# Side-chain swaps in a nanobody against ribosomal protein bS6

The target is small ribosomal subunit protein bS6 from Treponema denticola.

Target sequence: MRNYELMTVFPVEEDLYKPGIDALHSILADFGVQIKSEEPFGDRDLAYEIKKKTKGRYVLFNIEADPAKMIELDKRFKLITQMLTYLFVRLED

Starting nanobody, numbered sequentially along the chain: EVQLVESGGGVVQPGGSLRLSCAASGFTFPPIFWYWYRQAAGIERELIASIVFDVLTNYVKSVKGRFTISRDNSENTMYLQMNSLRAEDTGLYYCATVSHGPGDTFGEIHWGQGTLVTVSS

Backbone model:
């Protein structure tokens, strides 16, 4: 198990945000990912347009996950059509 | 080419203070994840402080309350204010940050060369 920071960005519209973050939580649970913290960062302007959106709702996760499963986890995240983008950062510990 | 340059290390008495700086250049997108690590002789580097954007800070127990991480968004620069320094704080201090390309989902961590802090009586 390794520590990751996971930044996620969702649409600000609630009817898109809620299904997106719910799908994210479900996938994390399916992969046995431990969520150490989940920090909302609020709605912010995007540096560039993503899926025709100029704003996004940022949520930062600090997680513990098995490095061997990260490629499959990434493939599952790409299926969340309501999520605009995300970034995993593996921490040294 | 991504580059990180640390500065501000030196020799200080116990109880003293130092301010470290880390200047970043060569990034396609402004970095949002910033870290300070330190490495004592014979030990693996340890994460001691992090900041996301300019607001979310985290510290390990051994430095919490004594060290403060901060950023200047306009200059791609991160700082570590170190107060009440102790002998066990002696080590090589590295800054780190994350780059990514368009569409990347795994960030690439980049390291500075480190700045030496020596706390001696």
């Amino acid at each position: 198990m390794r520590n990751y920071e996971l930044m996620t960005v969702f649409p600000v519209e609630e009817d898109l945000y809620k299904p997106g973050i719910d799908a994210l939580h479900s996938i994390l649970a399916d992969f046995g990912v431990q969520i150490k913290s989940e920090e909302p960062f609020g709605d912010r302007d995007l540096a560039y347009e993503i899926k025709k959106k100029t704003k996004g709702r940022y949520v930062l996760f600090n997680i513990e996950a098995d490095p061997a499963k990260m490629i499959e986890l990434d493939k599952r995240f790409k299926l969340i059509t309501q999520m605009l983008t995300y970034l995993f950062v593996r921490l040294e510990d | 080419e991504v580059q990180l340059v640390e500065s501000g290390g030196g020799v200080v008495q116990p109880g003293g203070s130092l301010r470290l700086s880390c200047a970043a250049s060569g990034f396609t997108f402004p970095p949002i994840f910033w870290y300070w690590y330190r490495q004592a002789a014979g030990i693996e580097r340890e994460l001691i402080a992090s900041i996301v954007f300019d607001v979310l800070t985290n510290y390990v127990k051994s430095v919490k309350g004594r060290f403060t991480i901060s950023r200047d968004n306009s200059e791609n620069t991160m700082y570590l204010q170190m107060n009440s320094l102790r002998a066990e704080d002696t080590g090589l201090y590295y800054c780190a940050t994350v780059s990514h390309g368009p569409g990347d989902t795994f960030g690439e961590i980049h390291w500075g060369q480190g700045t030496l802090v020596t706390v001696s009586s």

Every structure and every effect on binding described here is computed rather than measured.

## Design 1

Swapping the binder's Val52 to Ile and Asp104 to Glu makes about no difference to predicted binding. Isoleucine rests against target Phe41 and Leu60, as valine does, and either acid at 104 only grazes target Tyr86 and Leu87. The starting nanobody remains the reference, the best design so far.

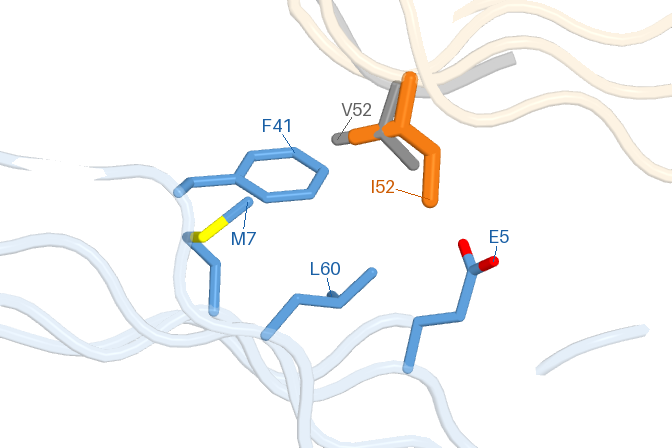
Val52 to Ile, with the old side chain gray, the new one orange and target residues, including Phe41 and Leu60, blue. Throughout, dashed lines are the polar contacts of just the one model drawn; the text follows the consensus of the predictions, so the two can differ.

## Design 2

Against the reference, Ile109 to Trp is predicted to give a better binder. Isoleucine has no steady contact, whereas tryptophan lies against target Val89 and Leu91 and hydrogen-bonds to the Arg90 backbone. Its large ring probably reaches hydrophobic surface that isoleucine leaves uncovered. Elsewhere, target Glu92 trades a backbone hydrogen bond with binder Tyr37 for a salt bridge with binder Arg45. Trp109 is carried forward.

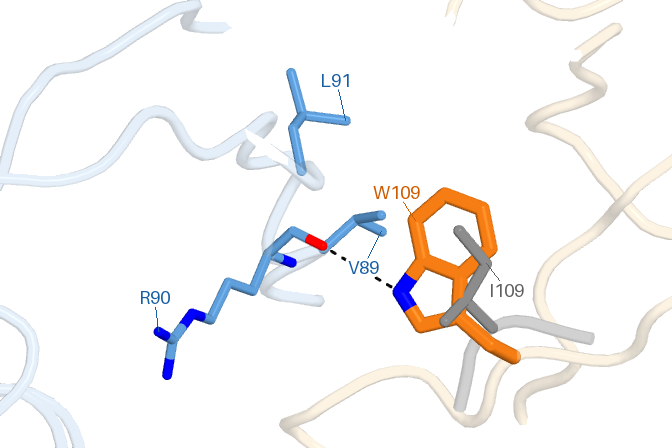
Ile109 to Trp beside target Val89, Arg90 and Leu91.

## Design 3

The swaps are Val55 to Arg and Thr57 to Tyr, and the result is a tighter predicted binder. Neither old residue touches the target steadily. Arg55 forms a salt bridge with target Glu39, hydrogen-bonds to the Pro40 backbone and leans on Phe41. Tyr57 meets target Glu5 and Leu60 and hydrogen-bonds to Asn62. Either longer side chain could explain the gain, and both join the reference.

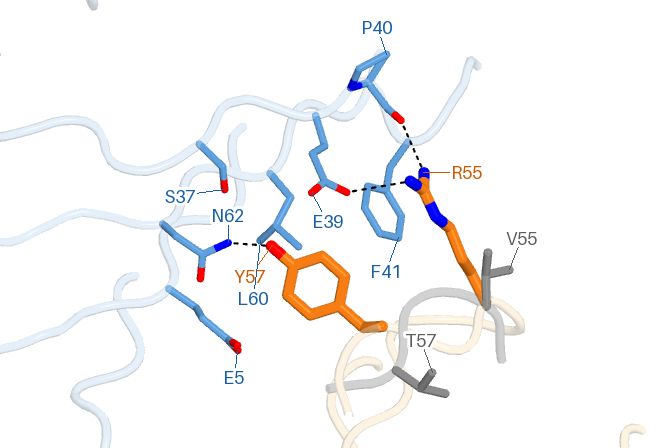
Val55 to Arg and Thr57 to Tyr with target Glu39, Phe41, Leu60 and Asn62.

## Design 4

Swapping Tyr57 to Ile and Trp109 to Ile makes predicted binding far worse. Ile57 loses steady contact, and Ile109 keeps target Val89 but gives up Leu91 and the Arg90 hydrogen bond. Binder Arg55 also loses its salt bridge and sits near the like charge of target Arg44. This design cannot separate the two swaps, and neither is kept.

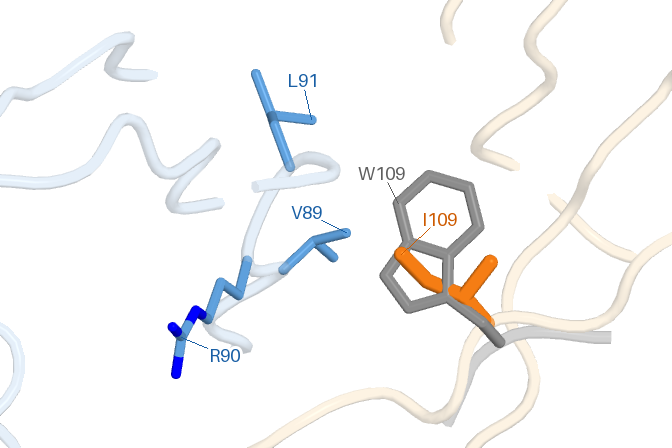
Trp109 to Ile beside target Val89, Arg90 and Leu91.

## Design 5

Compared with the reference, Ile32 to His with Thr105 to Ile is predicted to leave a far poorer binder. Position 32 loses only a glancing touch on target Met7. Ile105 keeps the backbone hydrogen bond with target Phe88 but has no hydroxyl to bond with Asp74. A greasy group against that acid may be costly, although His32 could also contribute. The reference stands.

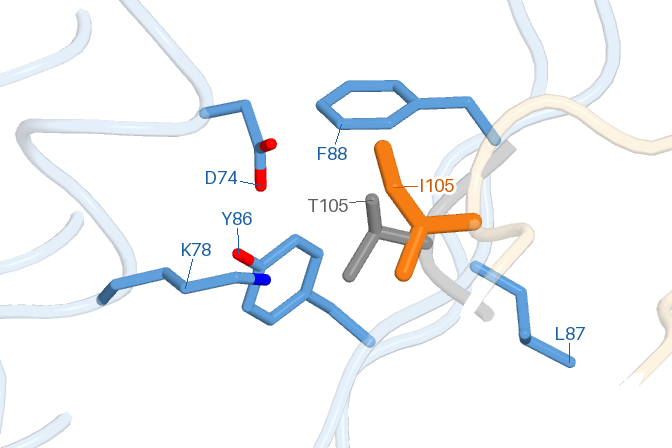
Thr105 to Ile among target Asp74, Tyr86 and Phe88.

## Design 6

Here Arg55 to Val accompanies Phe106 to Trp, and the modelled binding is looser than the reference's. Val55 gives up arginine's salt bridge, hydrogen bond and packing, merely brushing target Arg44. Trp106 retains target Met70 and Phe88 but exchanges Asp74 for Tyr4. The lost arginine contacts are a plausible cause, though not an isolated one. Both swaps are dropped.

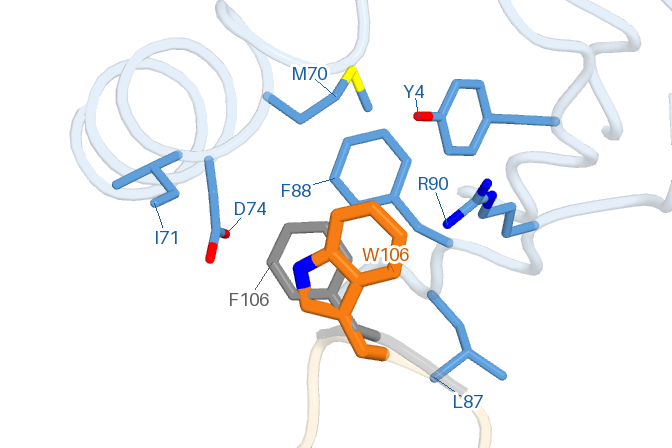
Phe106 to Trp among target Tyr4, Met70, Asp74 and Phe88.

## Design 7

Swapping Phe33 to Val and Arg55 to Pro makes computed binding far worse. In the reference, Phe33 covers target Met7, Leu60 and Val89, while Arg55 pairs with target Glu39. The new binder cannot be placed reliably, so there are no new contacts to interpret. Valine's shorter reach or proline's constraint on the loop could be responsible. Neither is kept.

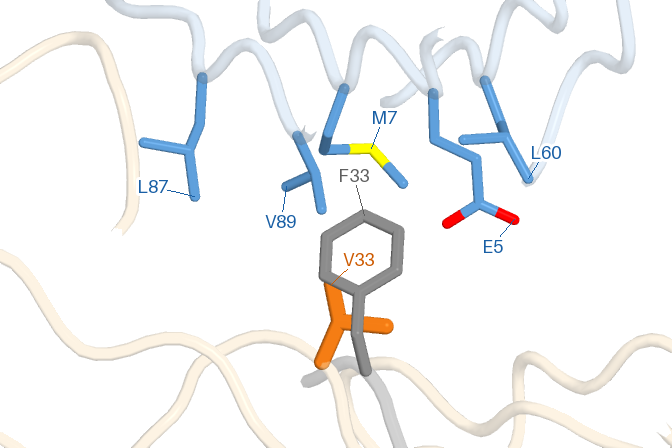
Phe33 to Val near target Met7, Leu60 and Val89.

## Design 8

Against the reference, Val52 to Ile with Asp104 to Leu is expected to give a better binder. Ile52 keeps target Phe41 but leaves Leu60, and Leu104, like aspartate, only skims target Tyr86 and Leu87. Binder Tyr57 gains a hydrogen bond to target Glu39.

The swapped residues' own contacts do not explain the gain. Since Ile52 with Glu104 changes little in design 1, removing the negative charge at 104 may help, though the reference has also changed since then. Both swaps are carried forward.

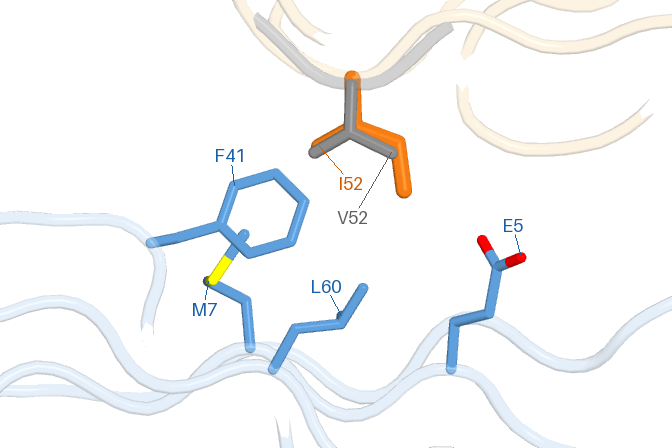
Val52 to Ile near target Phe41 and Leu60.

## Design 9

The swaps are Phe29 to Tyr and Leu104 to Ala, and predicted binding is about as tight as the reference's. Tyr29 keeps target Tyr48 and adds Ala47, while Ala104 stays as marginal as leucine beside target Tyr86 and Leu87. Unless the swaps offset each other, bulk at 104 seems unimportant. The reference is unchanged.

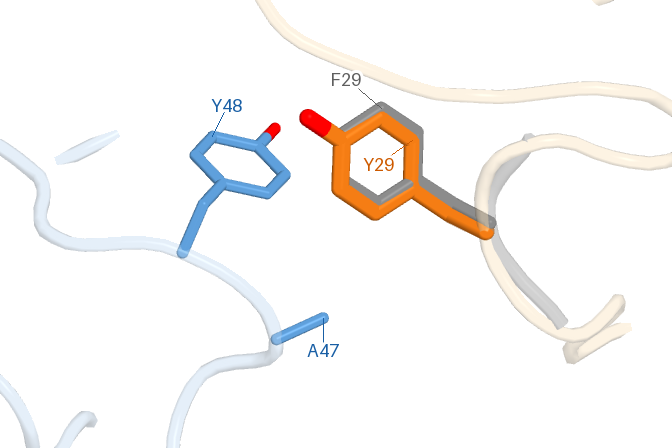
Phe29 to Tyr beside target Ala47 and Tyr48.

## Design 10

Swapping Tyr57 to Ile alone makes little difference to modelled binding. Tyrosine's hydrogen bonds to target Glu39 and Asn62 disappear, and of its packing partners only Phe41 remains. Other residues may compensate, as binder Ile52 reaches target Leu60 and binder Tyr35 settles against target Glu5. This tolerance suggests that losing Trp109 matters more in design 4. The reference keeps Tyr57.

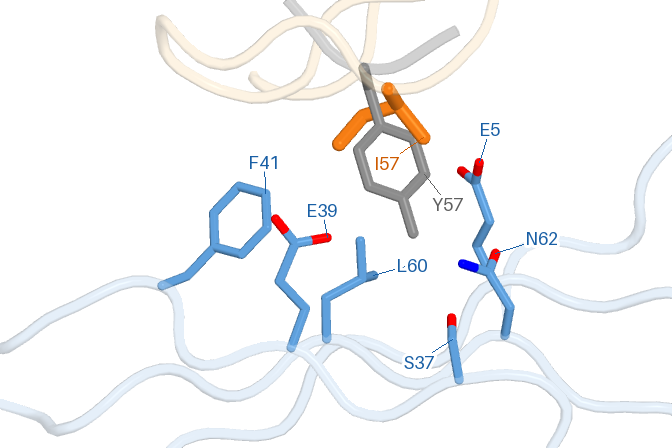
Tyr57 to Ile with target Glu39, Phe41, Leu60 and Asn62.

## Design 11

Relative to the reference, Arg55 to Glu with Pro102 to Ile is predicted to leave a poorer binder. Glu55 finds a salt bridge with target Arg44 but abandons Glu39, Pro40 and Phe41. Binder Tyr57 also loses target Glu39 and Phe41. Ile102 touches target Tyr48 as proline does, so the charge reversal is the likelier cause. Neither swap is retained.

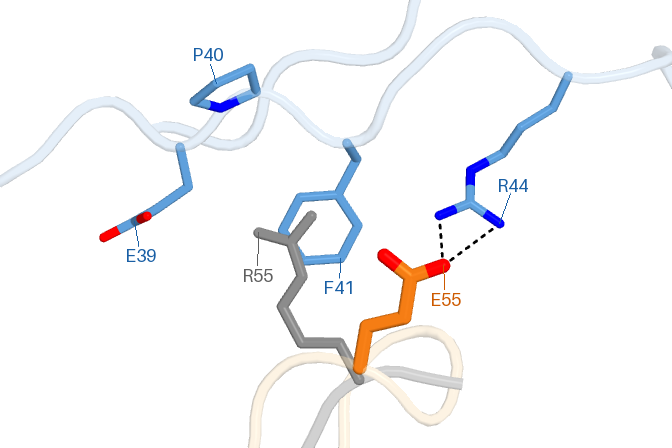
Arg55 to Glu with target Glu39, Pro40, Phe41 and Arg44.

## Design 12

The single swap is Ile52 to Thr, and computed binding is far looser. Isoleucine sits against target Phe41, but the threonine variant yields no dependable model of the complex. Threonine is close in shape to valine, which this position accommodates, so the trouble is probably a hydroxyl in hydrophobic surroundings. Ile52 stays.

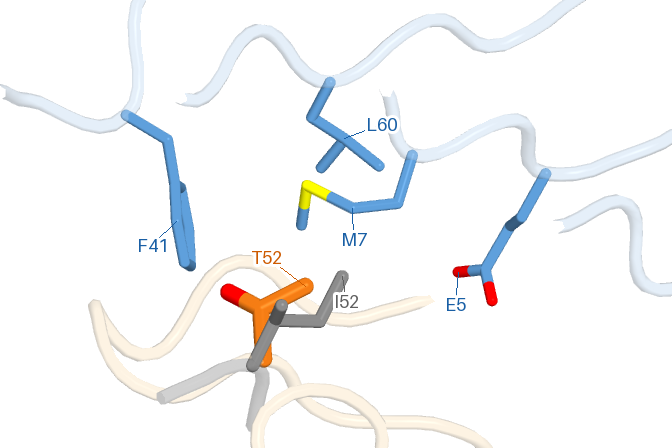
Ile52 to Thr near target Met7, Phe41 and Leu60.

## Design 13

Swapping Phe33 to Val and Gly101 to Ser makes predicted binding far worse. Val33 no longer reaches target Met7, Leu60 or Val89, whereas position 101 loses only a faint touch on target Tyr48. Both designs containing Val33 fare badly, which points to a need for the large ring, although neither tests it alone. The reference stands.

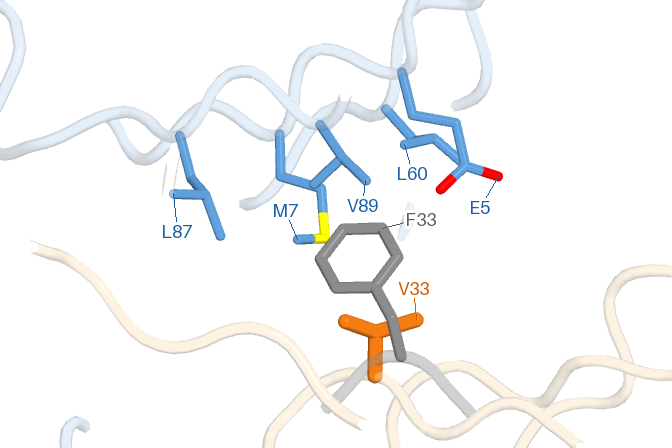
Phe33 to Val with target Met7, Leu60 and Val89.

## Design 14

Against the reference, Arg55 to Tyr with Gly107 to Trp is expected to leave a far poorer binder. Tyr55 keeps target Phe41 but replaces the Glu39 salt bridge with a hydrogen bond. Trp107 gains contacts with target Met7, Val9 and Thr85 through Leu87, yet loses glycine's backbone hydrogen bond with target Phe88. The binder shifts, perhaps to make room for the ring, and the salt bridge to target Glu92 breaks. Both swaps are discarded.

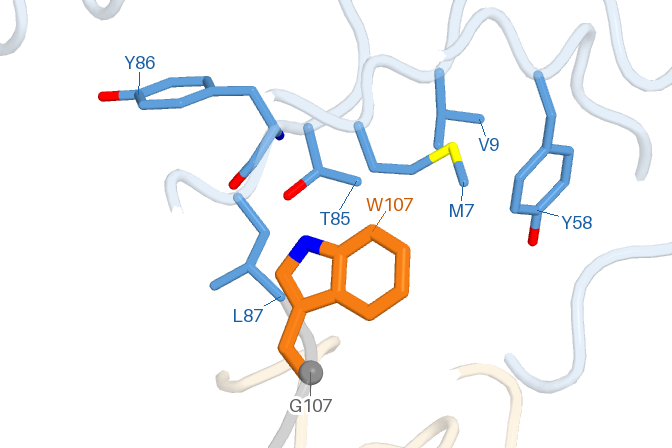
Gly107 to Trp near target Met7, Tyr86 and Leu87, with the old binder laid onto the new pose.

## Design 15

Here Phe29 to Met is paired with Phe106 to Ser, and modelled binding is far looser. Met29 still lies against target Tyr48. Small, polar Ser106 loses target Met70 and Asp74 and scarcely reaches Phe88, so the missing ring at 106 is the more likely explanation. The reference keeps both phenylalanines.

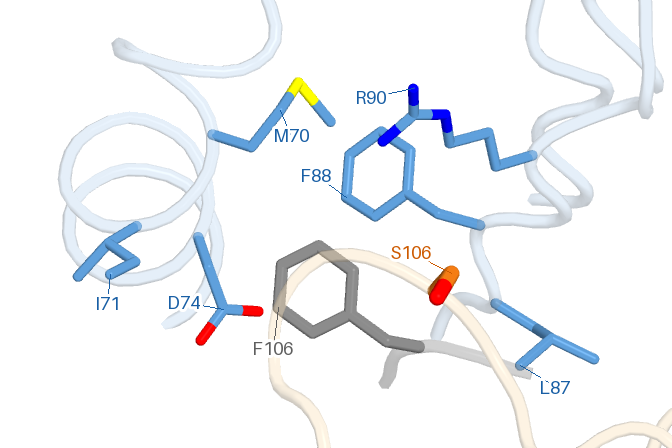
Phe106 to Ser among target Met70, Asp74 and Phe88.

## Design 16

Swapping Arg55 to Phe and Tyr57 to Ile makes computed binding worse. Phe55 rests on target Phe41 and Arg44 but cannot reproduce arginine's polar bonds to target Glu39 and Pro40. Ile57 has no lasting contact. Because Ile57 alone changes little in design 10, losing arginine appears to be the cost, at least once tyrosine is gone. Neither swap is kept.

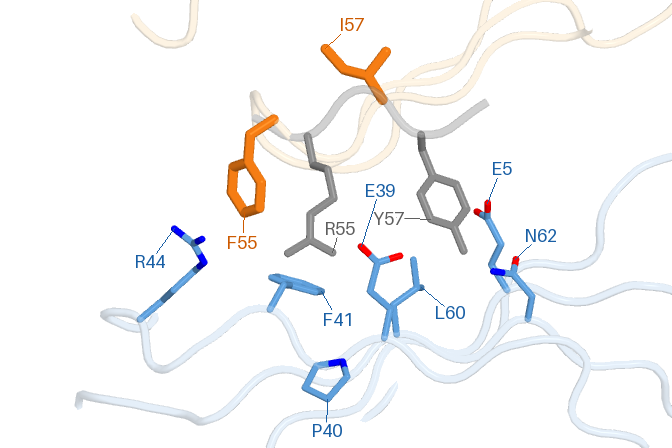
Arg55 to Phe and Tyr57 to Ile with target Glu39, Phe41, Arg44 and Asn62.

## Design 17

Compared with the reference, Ile52 to Met with Gly107 to Met is predicted to leave a far poorer binder. No reliable placement emerges, so the fate of the old contacts with target Phe41 and Phe88 is unknown. Crowding at 107 would fit design 14, but Met52 may contribute too. The reference is unchanged.

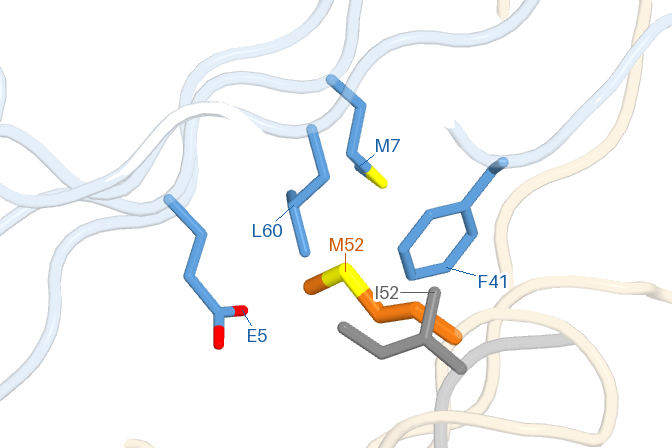
Ile52 to Met near target Met7, Phe41 and Leu60.

## What the target wants from a binder

The overall best is design 8, which is predicted to bind far better than the starting nanobody. It carries Val52 to Ile, Val55 to Arg, Thr57 to Tyr, Asp104 to Leu and Ile109 to Trp.

Final sequence: EVQLVESGGGVVQPGGSLRLSCAASGFTFPPIFWYWYRQAAGIERELIASIIFDRLYNYVKSVKGRFTISRDNSENTMYLQMNSLRAEDTGLYYCATVSHGPGLTFGEWHWGQGTLVTVSS

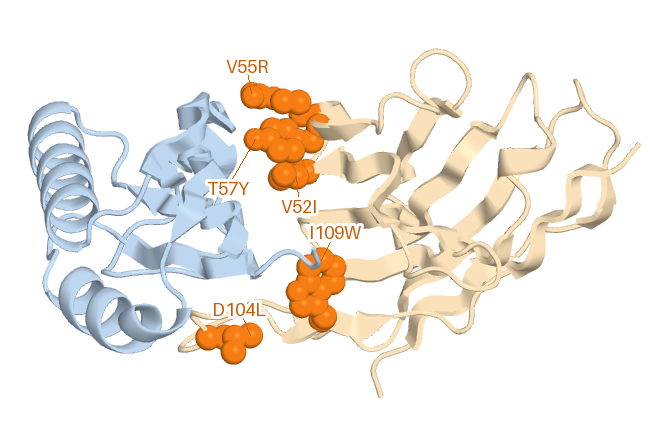
The final complex, with the target pale blue, the binder pale orange and side chains that differ from the start as orange spheres.

The predictions favor hydrophobic cover for the target's strands: binder Phe33 over target Met7, Leu60 and Val89, isoleucine or valine at 52 against target Phe41, and Trp109 along target Val89 to Leu91. Binder Phe106 extends this cover from target Phe88 to helical Met70. Single swaps support 52 and 109, while the case for 33 and 106 rests on paired swaps.

Around that core, paired swaps suggest a preference for matched polar groups: Arg55 for target Glu39, Thr105 for target Asp74, and glycine at 107, where the backbone pairs with target Phe88. Position 57 accepts tyrosine or isoleucine, 29 appears to accept phenylalanine or tyrosine, and 104 may do best uncharged.

The predictions disfavor a polar residue such as threonine at 52, along with designs that shrink the rings at 33, 106 or 109, replace Arg55 or Thr105, or add bulk at 107, even when that bulk brings new contacts.